Q: Which surface does the starting nanobody cover on its target, a type II toxin-antitoxin RelE/ParE family toxin from Bacteroidota?

Target: MYSLNIRLLAKEDIQEIVDYYDEKVPTVTDKFLTALFSDIELLKKNPLLFEKKYRDTRVRFMKHFPFGVHYRLVNNKVEILAVLHTSRNPKIWEER

Starting nanobody: EVQLVESGGGLVQAGGSLRLSCVASGIILSRNVIAWYRQPPGNERDWVATIYRRPIIYADSVKGRFTVSRDNAKNTLYLQMNSLEPEDTATYYCWDLKSDIWGQGTLVTVSS

Co-folded model of the target and the binder:
Amino acid sequence: MYSLNIRLLAKEDIQEIVDYYDEKVPTVTDKFLTALFSDIELLKKNPLLFEKKYRDTRVRFMKHFPFGVHYRLVNNKVEILAVLHTSRNPKIWEER
Amino acid sequence: EVQLVESGGGLVQAGGSLRLSCVASGIILSRNVIAWYRQPPGNERDWVATIYRRPIIYADSVKGRFTVSRDNAKNTLYLQMNSLEPEDTATYYCWDLKSDIWGQGTLVTVSS
């Protein structure tokens, strides 16, 4: 089992999503966070499950939310790099 | 100014229980994504649990043994730790996502 690190830009991504749902539909915020951290826990158990999309970065697409969890395996850690809307241009990922 | 203050750490024998507190000022805990982390001696901080409004999810290593709760009147977050093991020895921190502020930590030592 791997330890977890959520990088600063990913924390900002998560906060932006939380702020969005809290403004629009607050009950969805709880469901989003539950789904997000449930997905992260699964990644800690099986981080190689999803293929690399660019360099060593892999993406887990959330089942019930339109976001991808971008992560990397570094020194026995699952590092969460970004949480981005799936409709964003993939080239934006390279600028991060 | 956001401030988080952990307390409740101490020495406990394996199999024992301990309850940690995280008292917040400058934020309302029920309106923020808060997490517990721990840092074992000589190691990096490791995620323990995350709560927003109510407990959301726990790390597998503590699932079923640790419980997060909140007292809104006291603006205080709790971590109830049961069935403690020596591997749970660490400094425990609470963390606020929005401000990226950490508390000073509280040391938990579990002896065999």
């Amino acid at each position: 089992m791997y330890s977890l690190n959520i990088r600063l830009l990913a924390k900002e991504d998560i906060q932006e999503i939380v702020d969005y749902y809290d403004e629009k539909v607050p009950t969805v915020t709880d469901k989003f966070l539950t789904a997000l951290f449930s997905d992260i826990e699964l990644l800690k158990k099986n981080p190689l499950l999803f293929e690399k999309k660019y360099r060593d970065t892999r993406v887990r697409f959330m089942k019930h939310f339109p976001f991808g969890v971008h992560y990397r395996l570094v020194n026995n850690k699952v590092e969460i790099l970004a949480v981005l809307h799936t409709s964003r241009n993939p080239k934006i990922w390279e600028e991060r | 100014e956001v401030q988080l203050v952990e307390s409740g750490g101490g020495l406990v024998q394996a199999g024992g229980s301990l309850r940690l507190s995280c008292v917040a000022s400058g934020i309302i805990l029920s309106r923020n994504v808060i997490a517990w982390y721990r840092q074992p001696p000589g190691n990096e901080r490791d995620w323990v649990a995350t709560i927003y409004r109510r407990p959301i999810i726990y790390a597998d290593s503590v699932k079923g043994r640790f419980t997060v709760s909140r007292d809104n009147a006291k603006n205080t977050l709790y971590l109830q730790m049961n069935s403690l093991e020596p591997e749970d020895t660490a400094t425990y921190y609470c963390w606020d996502l929005k401000s990226d502020i950490w508390g000073q930590g509280t040391l938990v030592t579990v002896s065999s």

A: It covers a mostly helical face, with nonpolar target residues I14, V18, L33 and F37 bordered by charged ones such as K11, D22, D30 and E41. The binder's CDR2 supplies much of the contact, joined by CDR1, CDR3 and the framework, which reaches the target's strands. Numbering is sequential along each chain, with no antibody scheme. All structures and binding effects here are predicted by computation, and none is measured.

Q: The first trial is Y52S/R54S, in the binder's CDR2. What happens?

A: The predicted effect is negative, so the starting sequence remains the working design. Binder Y52 hydrogen bonds to target D22 and rests against T29 and L33, while binder R54 only grazes target D30. With the serines, the binder cannot be placed reliably. Losing the ring is a plausible cause, but the two changes are not separated.

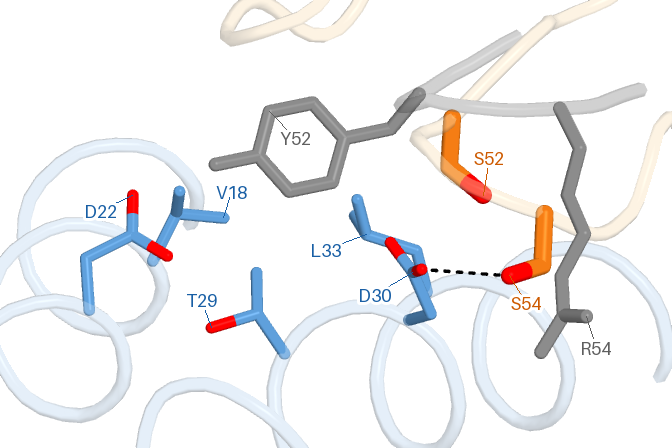
Y52S/R54S near target V18, D22, T29, D30 and L33, with old side chains gray, new ones orange and target residues blue. These views use one predicted model apiece and draw its polar contacts as dashes; the description keeps to bonds found in a majority of the models.

Q: What about V33I, in CDR1?

A: Its predicted effect is neutral, and it is not kept. Isoleucine adds a carbon but meets the same nonpolar target residues as valine, V18 and L33.

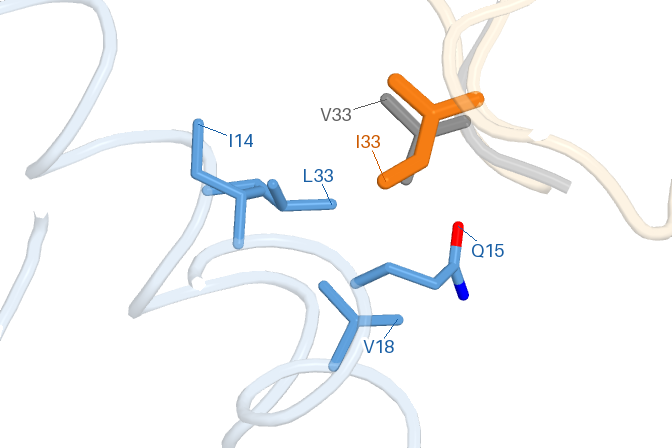
V33I beside target I14, Q15, V18 and L33.

Q: And R54K, in CDR2?

A: Here the predicted effect is positive, and K54 enters the working design. Lysine keeps the positive charge near the target's acidic D30 and, like arginine, only brushes it. The contacts do not explain the gain.

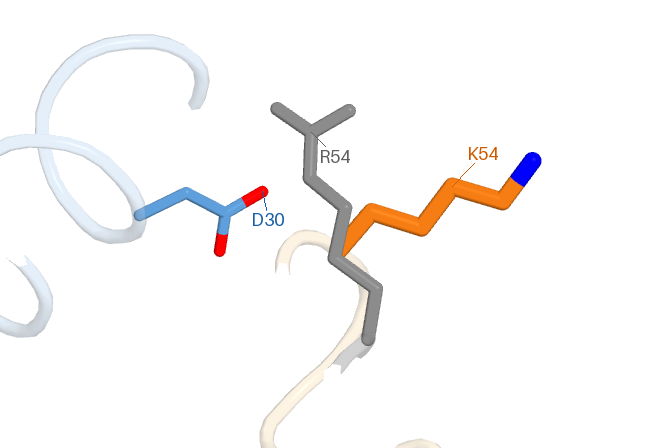
R54K with target D30.

Q: How does A59Y fare, further along CDR2?

A: It has a negative predicted effect and is dropped. Alanine scarcely reaches target E41, whereas tyrosine lies against both E41 and K44. Added contact does not guarantee a better design, and the source of the penalty is unclear.

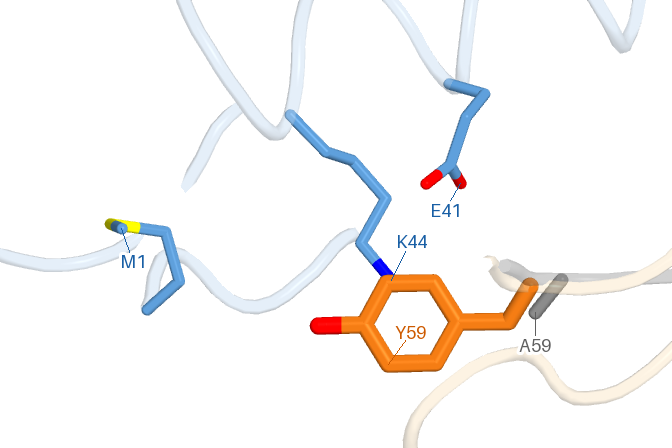
A59Y near target M1, E41 and K44.

Q: What does V33Y/Y52H do?

A: The predicted effect is strongly negative, and neither change stays. Binder V33 and Y52 both touch target L33 beforehand, and afterward no dependable binding arrangement emerges. Tyrosine may crowd the space valine occupies, or the shorter histidine may fail to reach target D22.

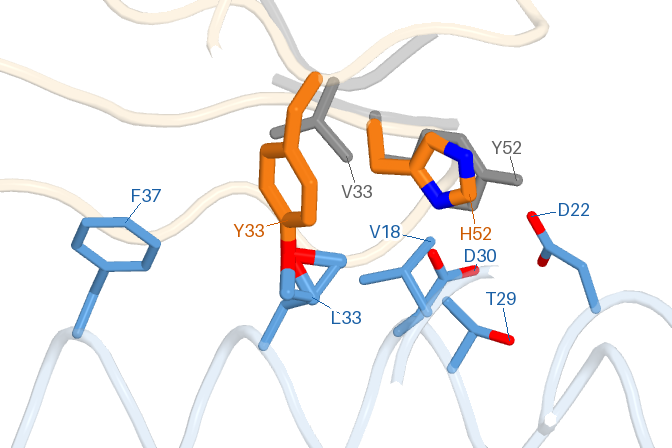
V33Y/Y52H among target V18, D22, T29, D30, L33 and F37.

Q: In CDR3, what comes of L97F?

A: The prediction is negative, so leucine stays. It nestles against target K11, I14 and Q15, while phenylalanine keeps I14 and trades the other two for F37. Binder R53 also loses its hydrogen bond to the backbone of target P26. The flat ring seems to suit this helix less well than a branched side chain.

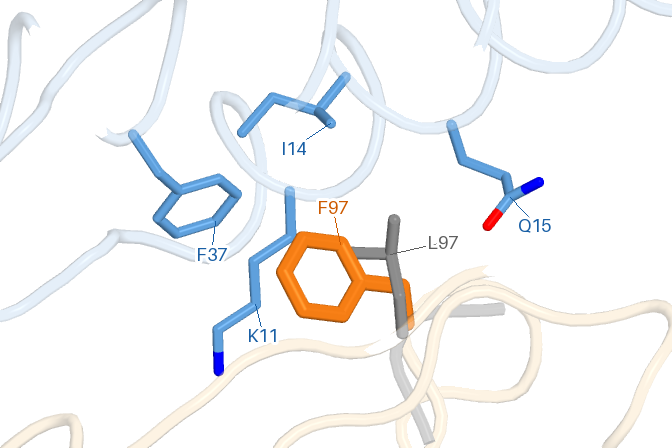
L97F with target K11, I14, Q15 and F37.

Q: How about P55L/S99N, spanning CDR2 and CDR3?

A: This pair has a positive predicted effect and joins K54 in the working design. Proline meets only target D30, while leucine also reaches the nonpolar L33. Neither residue at binder position 99 keeps a consistent hold on the target. The added hydrophobic contact may help, though it is not isolated, and the gain comes despite binder R53 losing its bond to target P26 and binder D60 its packing against target K45.

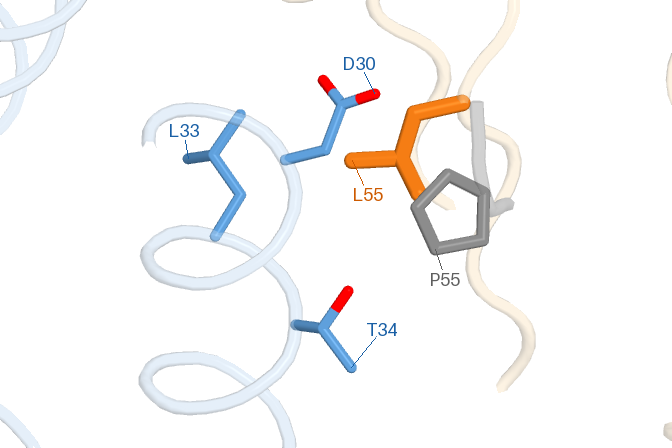
P55L beside target D30, L33 and T34.

Q: What follows from R31K/V33I/A59Y?

A: The predicted effect is negative, and the set is discarded. The binder shifts on the target. Its position 31 stays out of contact, I33 skims a wider patch than valine, and Y59 lacks even alanine's light touch on target E41. Binder L55 moves from target L33 to T29, and binder W95 from target K11 to F37. No single change can be blamed for this rearrangement.

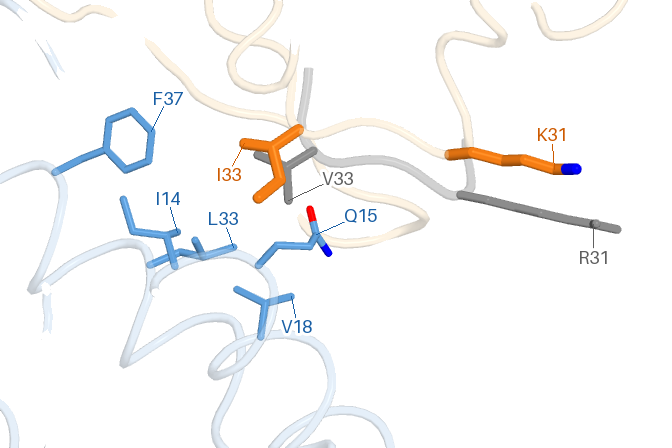
V33I and R31K, with target I14, Q15, V18, L33 and F37.

Q: And V33I/L55P?

A: That comes out negative in the prediction, leaving the working design as it is. Isoleucine engages target V18 and L33 more fully than valine now does, but proline gives up leucine's contact with target L33. Since V33I alone is neutral in the starting design, losing leucine is the likelier cause.

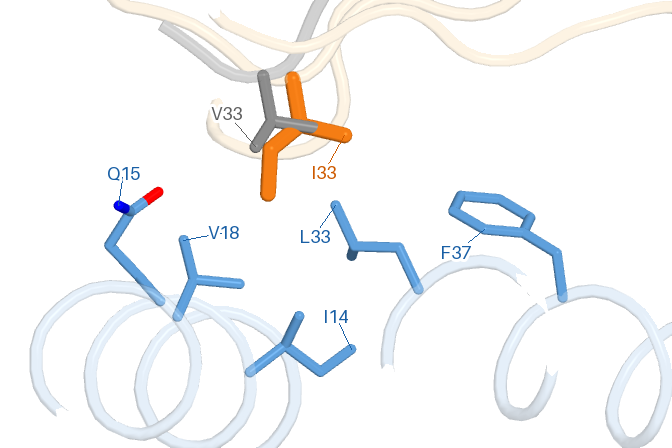
V33I near target I14, Q15, V18, L33 and F37.

Q: What is the result of Y52T/A59I?

A: A strongly negative predicted effect, so both are set aside. Binder Y52 spans target V18, D22, T29 and L33 and hydrogen bonds to D22, while binder A59 hardly meets target E41. The variant's placement is too uncertain to read contacts from. Threonine is probably too short to stand in for tyrosine, though A59I may contribute.

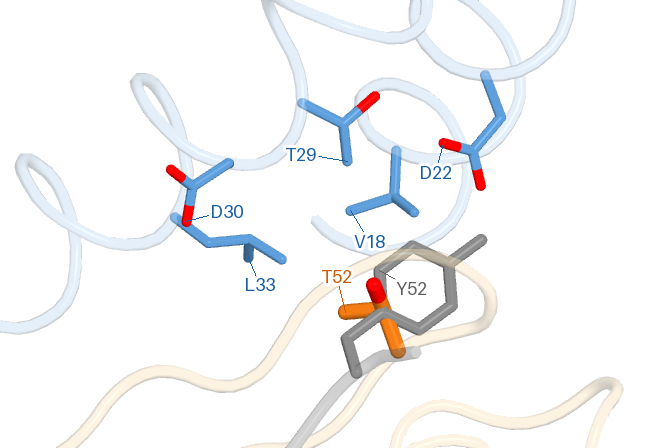
Y52T with target V18, D22, T29, D30 and L33.

Q: How does V33I/A59Y/W95L turn out?

A: The predicted effect is positive, and all three pass into the working design. Binder I33 now leans on target V18, and binder Y59 on target E41 and K44. In CDR3, L95 only grazes target K11, which tryptophan presses against. Binder W47 gains target L4, and binder D100 shifts its packing from target K11 to L8. Perhaps the smaller residue at 95 lets the other two settle, but W95L is not tried alone, so the credit belongs to the combination.

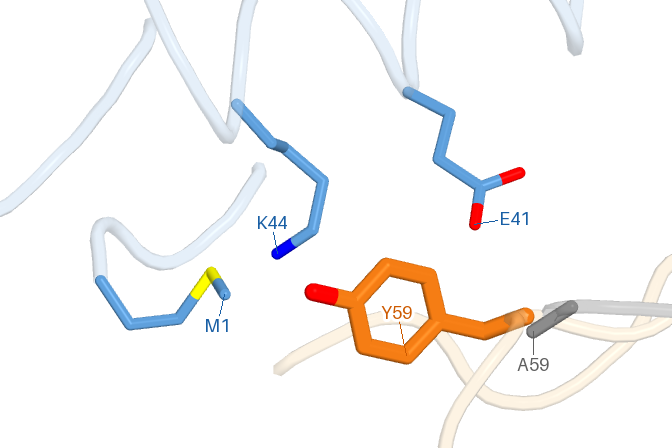
A59Y alongside target M1, E41 and K44.

Q: What happens with L55K/Y59H?

A: The prediction is sharply negative, and the pair is rejected. Lysine hydrogen bonds to the backbone of target P26 and meets T29 and D30, but leaves L33. Histidine loses tyrosine's contacts with target E41 and K44. In the binder's framework, E44 and D46 also let go of target K77, S3 and L4. The new polar bond apparently cannot repay so much lost packing.

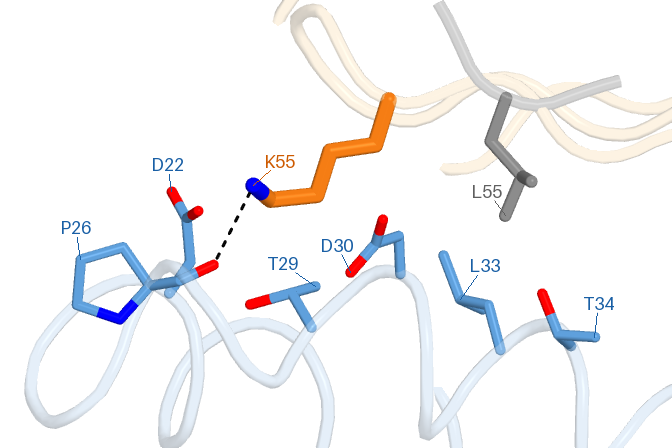
L55K among target D22, P26, T29, D30, L33 and T34.

Q: And R31K by itself?

A: The predicted effect is essentially nil, so arginine stays. Both side chains at this CDR1 position are positively charged, and neither makes lasting contact with the target.

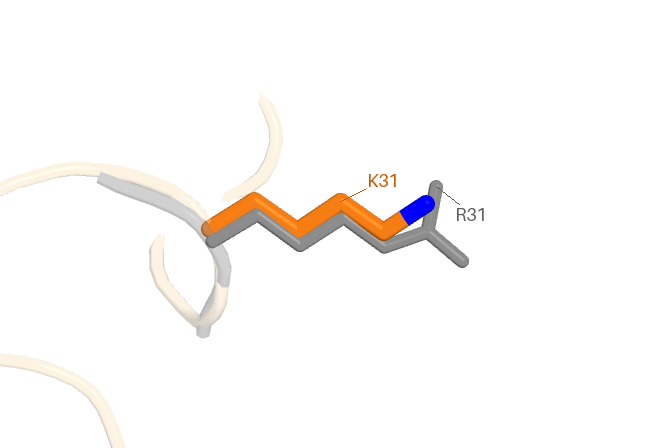
R31K, with no target residue close enough to draw.

Q: Also in CDR1, what does N32H/I34M bring?

A: A positive predicted effect, and the working design takes both. Neither position steadily touches the target before or after, and binder L97 loses its contact with target I14, so the contacts offer no explanation. An indirect effect on loop shape is possible.

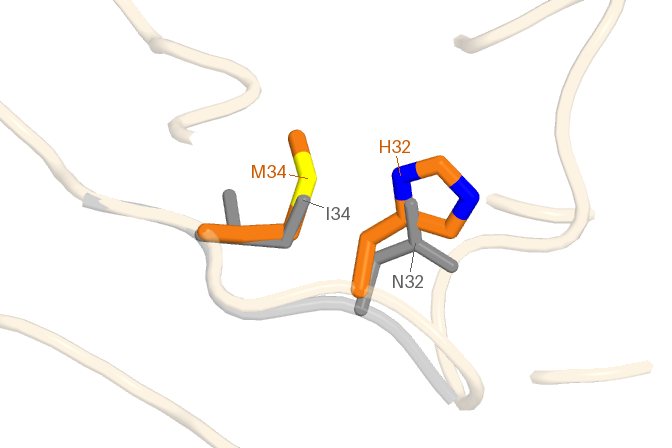
N32H/I34M, with no target residue near enough to show.

Q: What about L95S, in CDR3?

A: Its predicted effect is negative, and leucine is retained. Serine loses the faint contact with target K11. Binder L97 regains target I14, but binder W47, K98 and D100 part from target E41, Q15 and L8, respectively. A small polar residue here may give the surrounding interface too little support.

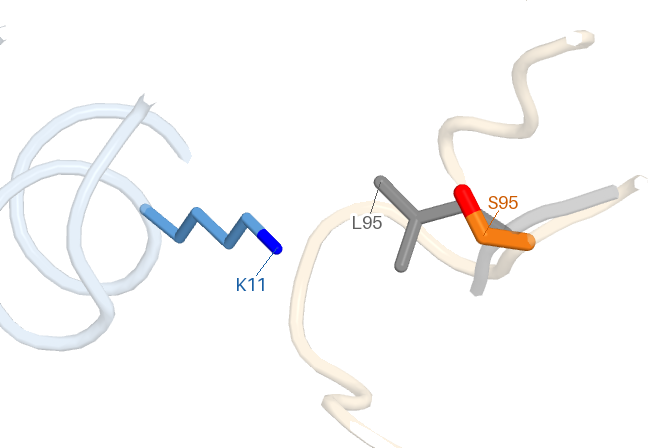
L95S beside target K11.

Q: How does R53N/L55H/I57T do, all in CDR2?

A: The predicted effect is negative by a wide margin, and none is kept. At binder position 53, a salt bridge to target D22 becomes a hydrogen bond. Histidine also bonds to D22 but leaves target L33, while threonine bonds to target T34 and gives up F37. The binder shifts, and its D46 loses target S3 and L4. Together, these hydrogen bonds seem a poor exchange for charge pairing and hydrophobic contact.

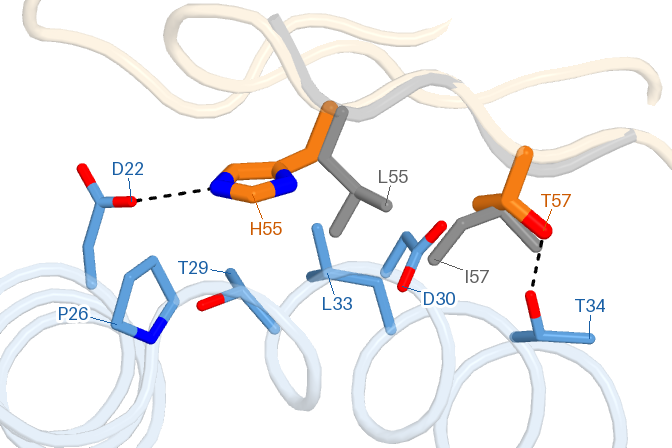
L55H and I57T, with the old binder laid onto the new pose, near target D22, P26, T29, D30, L33 and T34.

Q: And T50Y, in the same loop?

A: The prediction is negative, so threonine stays. Both residues sit against target F37. The ring may be too bulky there, though the contacts alone do not show why it does worse.

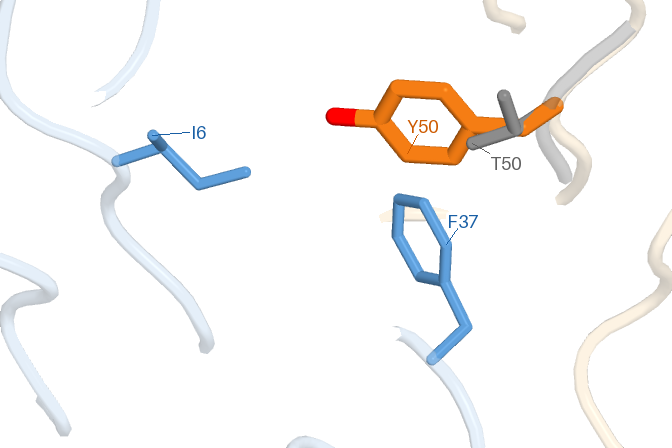
T50Y with target I6 and F37.

Q: Which design is best overall?

A: The working design carrying N32H/V33I/I34M/R54K/P55L/A59Y/W95L/S99N. Relative to the start, the predicted effect is strongly positive, and the interface is modelled with confidence.

Final nanobody: EVQLVESGGGLVQAGGSLRLSCVASGIILSRHIMAWYRQPPGNERDWVATIYRKLIIYYDSVKGRFTVSRDNAKNTLYLQMNSLEPEDTATYYCLDLKNDIWGQGTLVTVSS

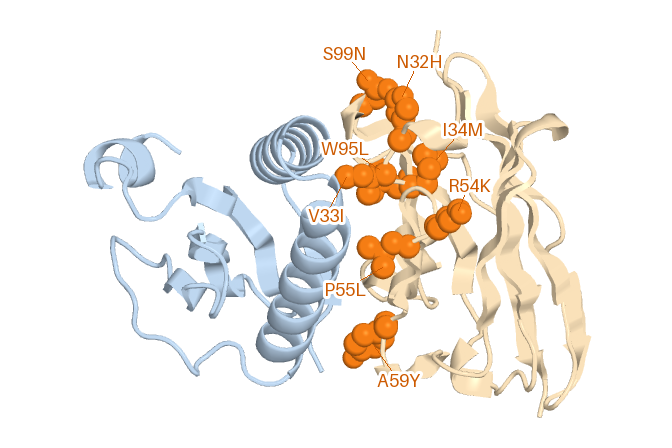
The final complex, with the target pale blue, the binder pale orange and side chains that differ from the start as orange spheres.

Q: What does this target want from a binder?

A: The predictions favor nonpolar cover over target V18, L33 and F37, supplied by binder I33, W47, Y52, L55 and I57, with a compact T50. Tyrosine at 52 offers both a ring and a hydrogen bond to target D22. Around that patch, binder R53, D46, D60 and D100 pair with the opposite charges of target D22, K44, K45 and K11, respectively. In the binder's CDR3, leucine is favored over serine at 95 and over phenylalanine at 97. Binder I33 and Y59 bring a gain only in the company of L95, while K54 and the H32/M34 pair are favored without clear contact reasons.

The predictions argue against tyrosine at binder position 50, polar replacements for L55 and I57, and smaller substitutes for Y52, although those last two lessons rest on changes made in combination.